Student: The target is a MazG nucleotide pyrophosphohydrolase family protein from Rhizobiaceae: MSTISLRDLAAPECEALLEKLALTLERNADWAATEGDDELEALMRVVGSGILSVAHDLAAADIFLVEDVAARAVSLITTFHVKYPHYPIGPNLH

The starting binder is an antibody Fv: VH: QITLKESGPTLVKPTQTLTLTCTVSGFSVSDRFVHWIRQPPGKALEWLGVIFDTGRASYNAAFMSRLTITKDNSKNQVVLTMNNMDPVDTATYYCARLLGGGSRAYYWGQGTLVTVSS VL: DIQMTQSPSSLSASVGDRVTITCKASQDIDAFLAWYQQKPGKAPKLLIYDATNRDTGVPDRFSGSGYGTDFTFTISSLQPEDIATYFCQQYDDVPFTFGQGTKLEIK

A model of the two together, with the target as the first chain:
Amino acid sequence: MSTISLRDLAAPECEALLEKLALTLERNADWAATEGDDELEALMRVVGSGILSVAHDLAAADIFLVEDVAARAVSLITTFHVKYPHYPIGPNLH
Amino acid sequence: QITLKESGPTLVKPTQTLTLTCTVSGFSVSDRFVHWIRQPPGKALEWLGVIFDTGRASYNAAFMSRLTITKDNSKNQVVLTMNNMDPVDTATYYCARLLGGGSRAYYWGQGTLVTVSS
Amino acid sequence: DIQMTQSPSSLSASVGDRVTITCKASQDIDAFLAWYQQKPGKAPKLLIYDATNRDTGVPDRFSGSGYGTDFTFTISSLQPEDIATYFCQQYDDVPFTFGQGTKLEIK
């Protein structure tokens, strides 16, 4: 799994990327709900809310926290696509 | 049963500020994202922005200098404010919960027509 | 921003005809494309999501296909109640963007 390097992005670019991850998690959580997968739905929404909290307070965030929540989001999106491989893939992150 | 309903003035004079309220039922705006979209008469829909569960908004760059989206979690309402209205801003304004992945993730308000003229 | 170019802008057809509308995206959007029907004075109604999936309750005559940049919407046998404007929307990236619409009339 590719992990995006957030330390190479300016703050506005980092915020936009984290927001895109959150929008992807929201989209995937809505799909999990249609499959009746309540546990994965809830987890994706919680992680999405967590990444947005970091994105919307980047000045206060430790870079390692930012990278950790992004990595958790990517890992969860990967888990979702393994479970639902027919659903379109979200953002391409390295 | 999820509903979104836009309310506010239907006539605004040039240079005035538009304020529209989206009243949401069936989900909490503290838990979900709400989008604003507009449609000028006879033209394509334009996405204006989204407000996240955190209360922060992300805007379409074409509008961000004049546009503010806020929310009131206790009233379950989202508010759009657009400054310096011009006749070209005449449109039907919608609040919506847009596509996630299936019909349950998609709901549009009925829309409200806002006319900007002298 | 991702531009959505839709064609044709207007279309006149008879009941029973096959109707085809296309959208092209200015960059690859995978399958993150929806097709809407909109009647005058009404909010858009979702017909197709994720390029190919019919929304609940949408008749079988409506279908979508495509992937990447080129997408097609088809009404297999046009009915009188299908008079509307149809348009696509990409939701791969913000700002979400929409086709300019195809106004469908019945002869």

Numbering sequentially along each chain, how does it sit?

Tutor: It lies across a mostly helical surface. VH F33 and F52 cover a patch around target L23 and L52, VH D53 hydrogen-bonds to target S49, and VH R56 rests against target H56. VH R32 lies beside target R45, while VL F32 and Y91 meet target R27. Every structure and outcome here is computed, and none is measured.

Student: Take that as the incumbent, our best so far. Would VH G100R with VL F32I hurt its grip?

Tutor: Yes, predicted binding weakens. The VL isoleucine keeps target R27 but loses the ring's contact with target P88, and the VH arginine only grazes R27. Either swap could be responsible, and neither is kept.

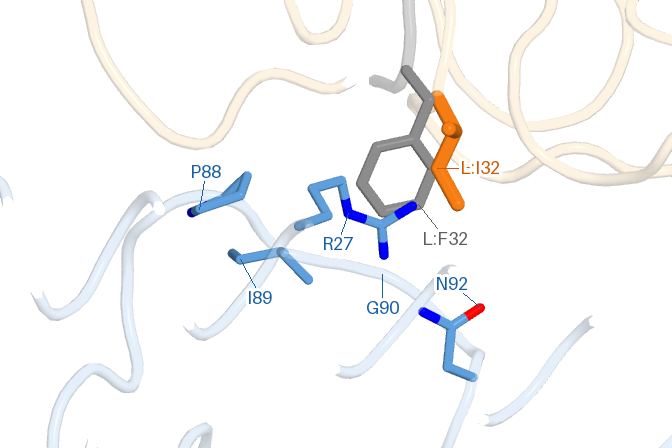
VL F32I near target R27 and P88, with the old side chain gray, the new one orange and target residues blue. Throughout, dashed lines are the polar contacts of just the one model drawn; only those that persist from model to model count as bonds in the text.

Student: Is it true that VH R56H would leave binding unaffected?

Tutor: No, predicted binding rises. In CDR-H2, arginine only leans on target H56. Histidine hydrogen-bonds to target E15, E19 and H56 and touches A55, so its compact polar ring seems to fit this corner. Elsewhere, VH S58 gains a hydrogen bond to target E19, and VL V94 meets target L23. This mutant becomes the incumbent.

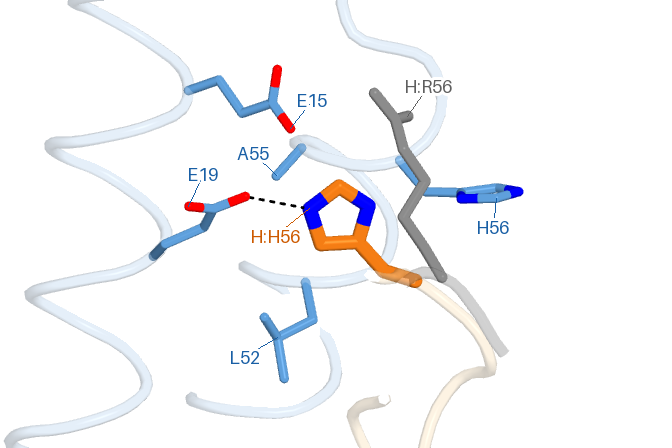
VH R56H near target E15, E19, A55 and H56.

Student: Describe the consequence of VL V94L.

Tutor: Improvement, as predicted binding goes. Both side chains contact target L23 from CDR-L3, while VH F52 loses its contact there. The longer leucine may fit that hydrophobic spot better, though the contacts alone don't show why. The swap is carried forward.

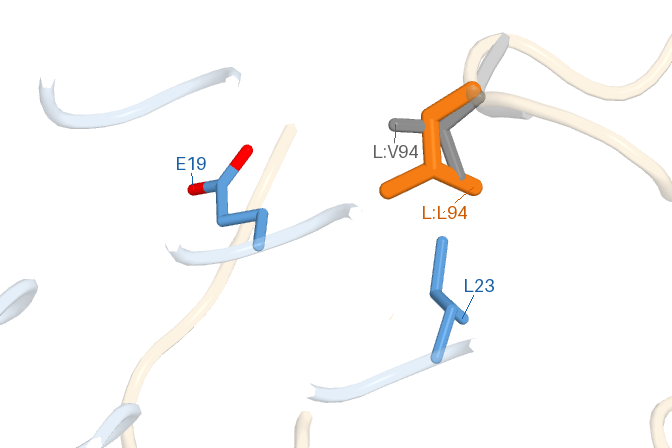
VL V94L near target E19 and L23.

Student: If the incumbent acquires VH H56L, which way would binding move?

Tutor: Downward, in the prediction. Leucine still touches target H56 but cannot make histidine's hydrogen bonds to target E19 and H56. That loss probably outweighs the salt bridges gained with target E41 and D30. Histidine stays.

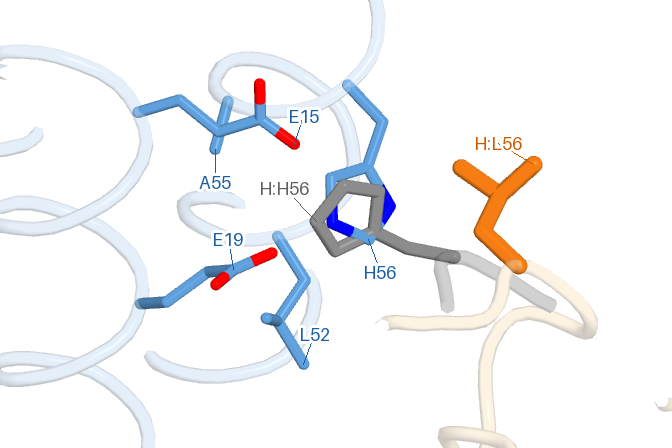
VH H56L near target E15, E19 and H56.

Student: Would VH L99R hurt the grip?

Tutor: No, binding is expected to hold steady. This CDR-H3 leucine lies against target L23, E26 and R27. Arginine keeps only R27 and brings like charges together, apparently at little net cost. The incumbent stands.

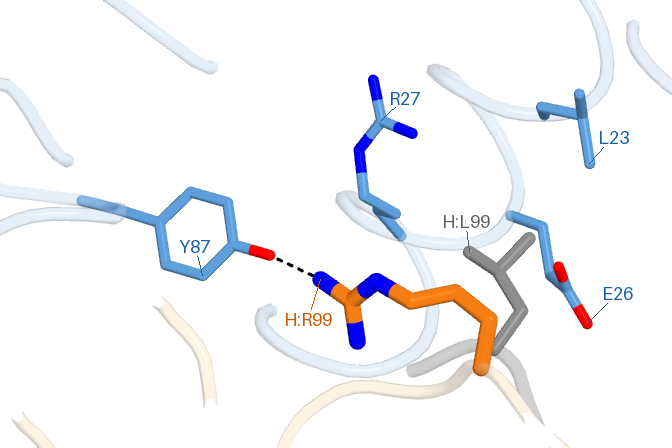
VH L99R near target L23, E26 and R27.

Student: Would VH G101W leave binding unaffected?

Tutor: No, predicted binding drops sharply. Like glycine, tryptophan only skims target R27, D30, W31 and Y87, so its bulk buys nothing. VH D53 also ends up near the like charge of target E26. The loop may need glycine's small size or flexibility, and glycine stays.

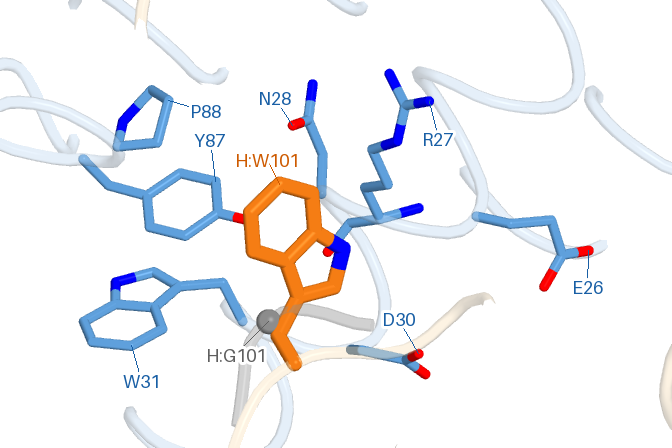
VH G101W near target R27, D30, W31 and Y87.

Student: A verdict on the effect of VH G100L?

Tutor: None, by prediction. Where glycine makes glancing contact, leucine settles against target R27 and adds a backbone hydrogen bond to target D30. VH F33 loses target L23, however, which may cancel the gain. The swap is not kept.

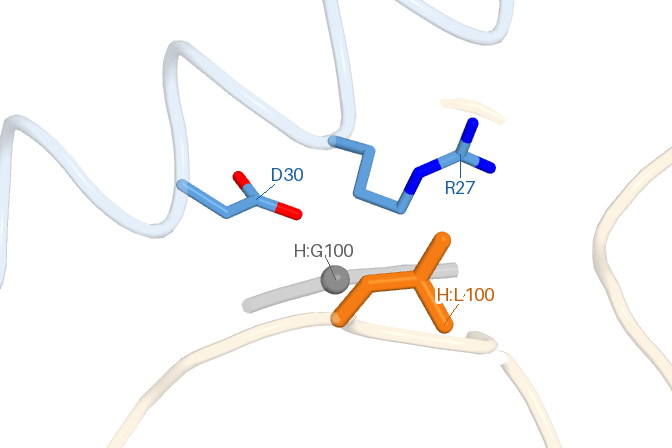
VH G100L near target R27 and D30.

Student: Suppose the incumbent acquires VH L99R and VL Y91D together. Which way does binding go?

Tutor: Upward, the prediction says. VH R99 gives up target L23, keeps target E26 and R27, and hydrogen-bonds to target Y87, as VL D50 now does. VL D91 retains the backbone hydrogen bond to target R27 without the tyrosine's packing. Since VH L99R alone is neutral, the VL swap seems to matter, by itself or in partnership, perhaps by offsetting the neighbouring arginines' charge. Both swaps join the incumbent.

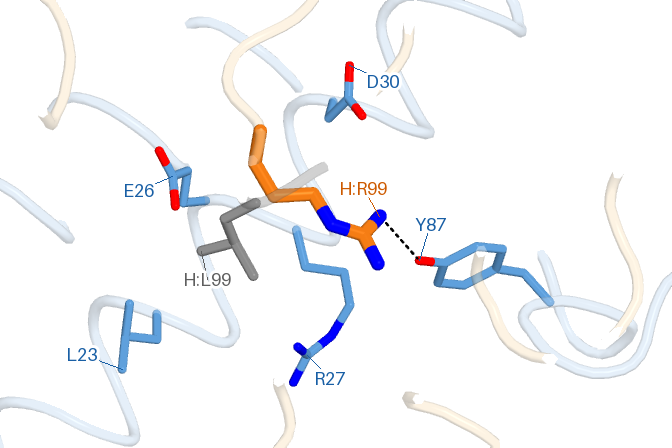
VH L99R near target E26, R27 and Y87.

Student: Would VH R99H then weaken the hold?

Tutor: No, modelled binding stays level. Histidine trades the bond to target Y87 for hydrogen bonds to target E26 and R27 and contact with L23. VL D91 also forms a salt bridge with target R27. It looks like an even exchange, so arginine remains.

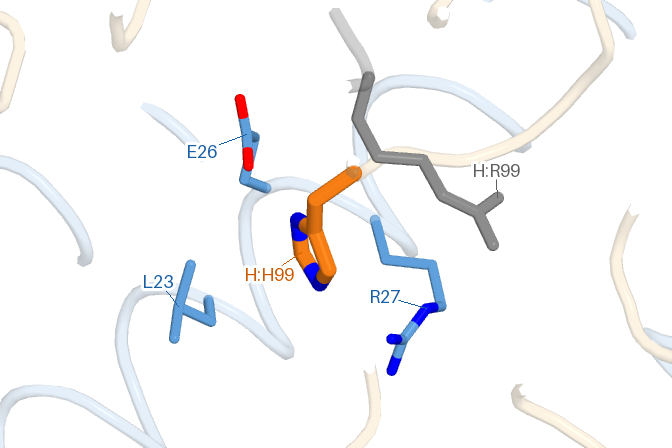
VH R99H near target L23, E26 and R27, with the old binder laid onto the new pose.

Student: Is binding unaffected by VL Y49V with VL F96Y?

Tutor: Yes, essentially, in the prediction. The framework swap at VL 49 removes only a faint touch on target W31, and either ring at VL 96 just brushes target L23. Both positions seem peripheral, and the incumbent stands.

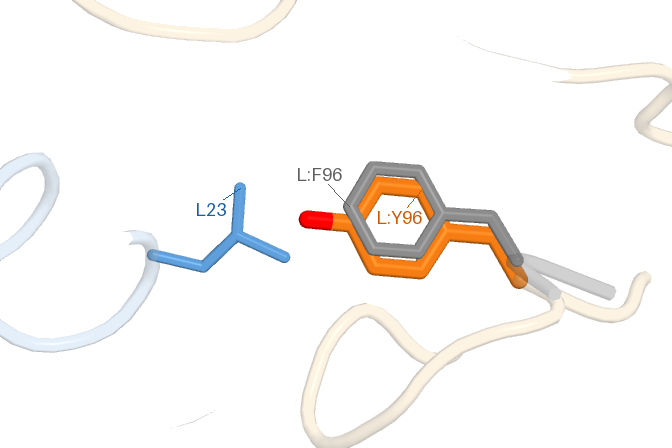
VL F96Y near target L23.

Student: Sum up VH G100R with VL D91K.

Tutor: Decline, and a large predicted one. VH R100 finds no stable partner, where glycine skims target E26, D30 and R45. VL K91 keeps the backbone bond to target R27, but VH R99 loses its bond to target Y87. Extra positive charge near target R27 is a plausible cause, though the swaps cannot be separated. Both are dropped.

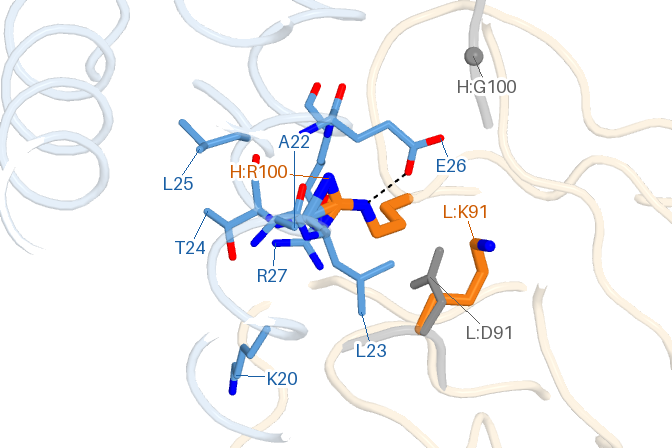
VH G100R and VL D91K with target L23, E26 and R27, the old binder laid onto the new pose.

Student: Where would binding move with VH F33L and VL D92N?

Tutor: Far downward, as computed. In CDR-H1, phenylalanine spans target L23, E26 and L52, whereas leucine reaches only E26. VL 92 exchanges its salt bridge with target K20 for a backbone hydrogen bond, although VL D93 takes up the bridge. Lost hydrophobic cover may matter most, but neither swap is isolated, and neither is kept.

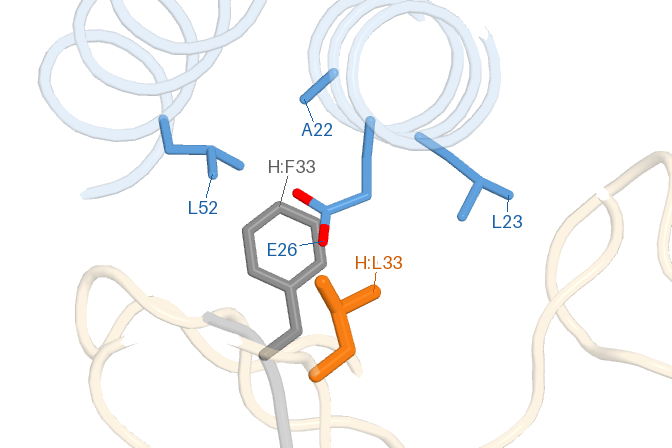
VH F33L near target L23, E26 and L52.

Student: Would VH R32H hurt the grip?

Tutor: Yes, predicted binding weakens greatly. This CDR-H1 arginine lies against target R45 despite their like charges, while histidine makes no lasting contact. VH H56 also loses its hydrogen bond to target H56. Arginines can stack their flat ends, which might explain the value of VH R32. It stays.

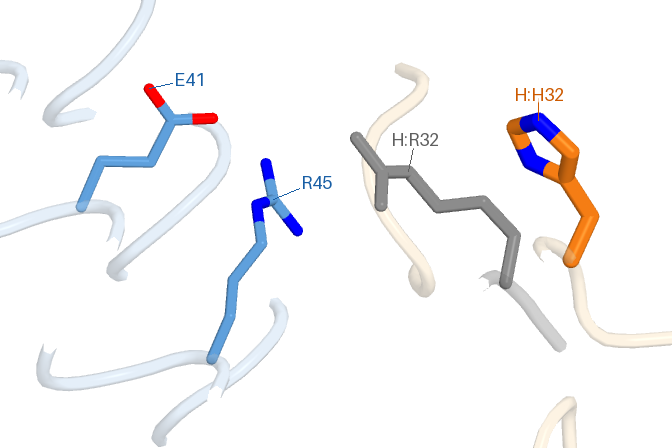
VH R32H with target E41 and R45.

Student: Is it true that VH R99Q with VL L94K makes no difference?

Tutor: No, expected binding falls. Glutamine only grazes target E26 and R27 and lacks arginine's bond to target Y87. Lysine gains a salt bridge with target E19 but abandons leucine's contact with target L23. The bridge apparently cannot cover the combined losses, so the incumbent stands.

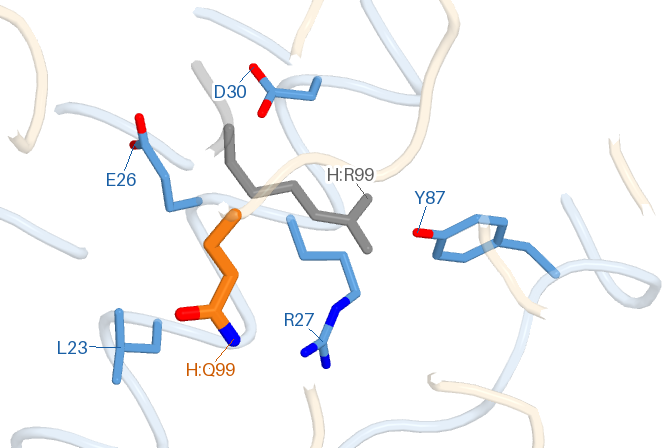
VH R99Q near target E26, R27 and Y87.

Student: A verdict on VH H56L on the present incumbent?

Tutor: Decline, again predicted. Hydrogen bonds to target E15, E19 and H56 give way to simple contact with target H56, and VH T54 loses target L52. The repeat suggests this site needs polar partners. Histidine is retained.

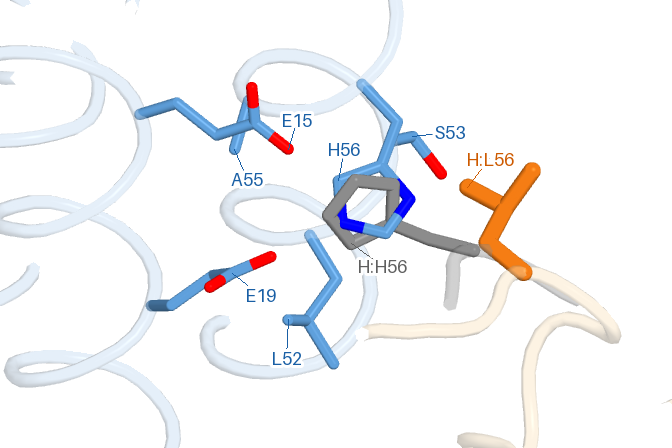
VH H56L near target E15, E19, L52 and H56.

Student: If we imagine VL T52N with VL L94I, which way does binding move?

Tutor: Probably nowhere; the prediction is flat. Neither residue at VL 52 engages the target. Isoleucine keeps target L23 and adds target E19, so it seems a fair substitute for leucine. The incumbent is unchanged.

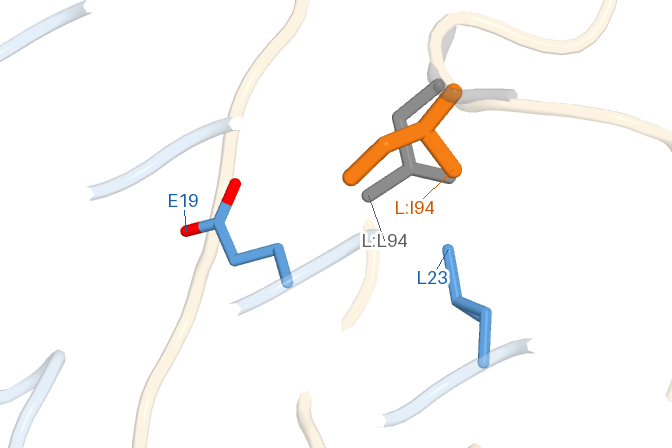
VL L94I near target E19 and L23.

Student: Would the mutant with VH R32A and VL D93G lose grip?

Tutor: Yes, a great deal, by prediction. The shortened residues lose target R45 and K20 respectively, and VH D53 no longer bonds to target S49. This agrees with VH R32 being important, but the VL swap may contribute. Neither is kept.

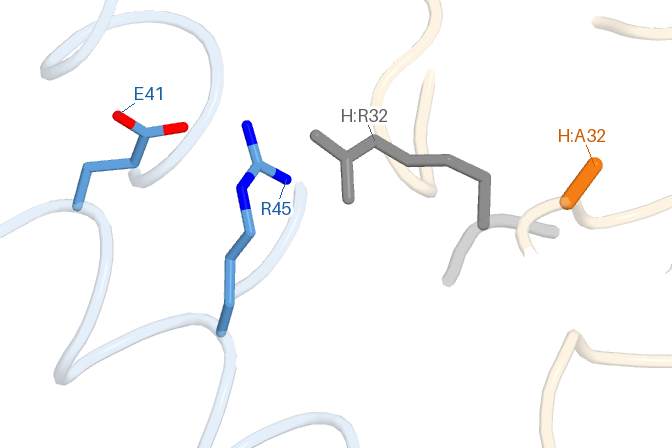
VH R32A with target E41 and R45.

Student: Would VH D53N leave binding as it is?

Tutor: Yes, computed binding is about the same. Asparagine preserves aspartate's hydrogen bond to target S49, suggesting that the charge is dispensable. VH R99 loses its bond to target Y87 without evident cost. Aspartate stays.

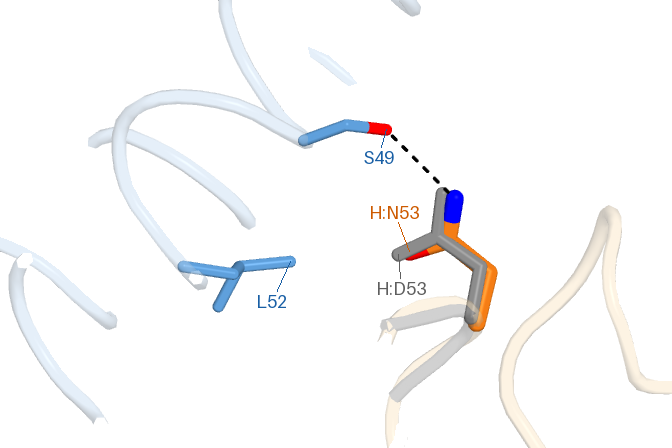
VH D53N near target S49 and L52.

Student: Which design is best overall?

Tutor: The incumbent with VH R56H and L99R and VL Y91D and V94L. It is predicted to bind far better than the start, with a confidently modelled interface: VH: QITLKESGPTLVKPTQTLTLTCTVSGFSVSDRFVHWIRQPPGKALEWLGVIFDTGHASYNAAFMSRLTITKDNSKNQVVLTMNNMDPVDTATYYCARLRGGGSRAYYWGQGTLVTVSS VL: DIQMTQSPSSLSASVGDRVTITCKASQDIDAFLAWYQQKPGKAPKLLIYDATNRDTGVPDRFSGSGYGTDFTFTISSLQPEDIATYFCQQDDDLPFTFGQGTKLEIK

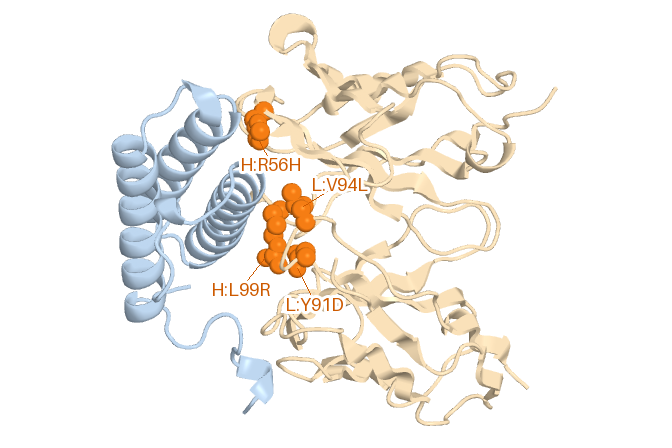
The final complex, with the target pale blue, the binder pale orange and side chains that differ from the start as orange spheres.

Student: So what does this target want from a binder?

Tutor: The predictions favor histidine at VH 56, hydrogen-bonding to target E15, E19 and H56, and arginine at VH 32 against target R45. They favor leucine, or probably isoleucine, at VL 94 against target L23. Paired swaps give less certain support for phenylalanine at VH 33 over target L23 and L52, aspartate at VL 91 near target R27, and aspartates at VL 92 and 93 beside target K20. VH 99 accepts arginine or histidine, and VH 53 aspartate or asparagine.

They disfavor leucine at VH 56, shorter side chains at VH 32 and tryptophan in place of VH G101. Positive charge at VH 100 or VL 91 is also suspect, though it appears only in double mutants.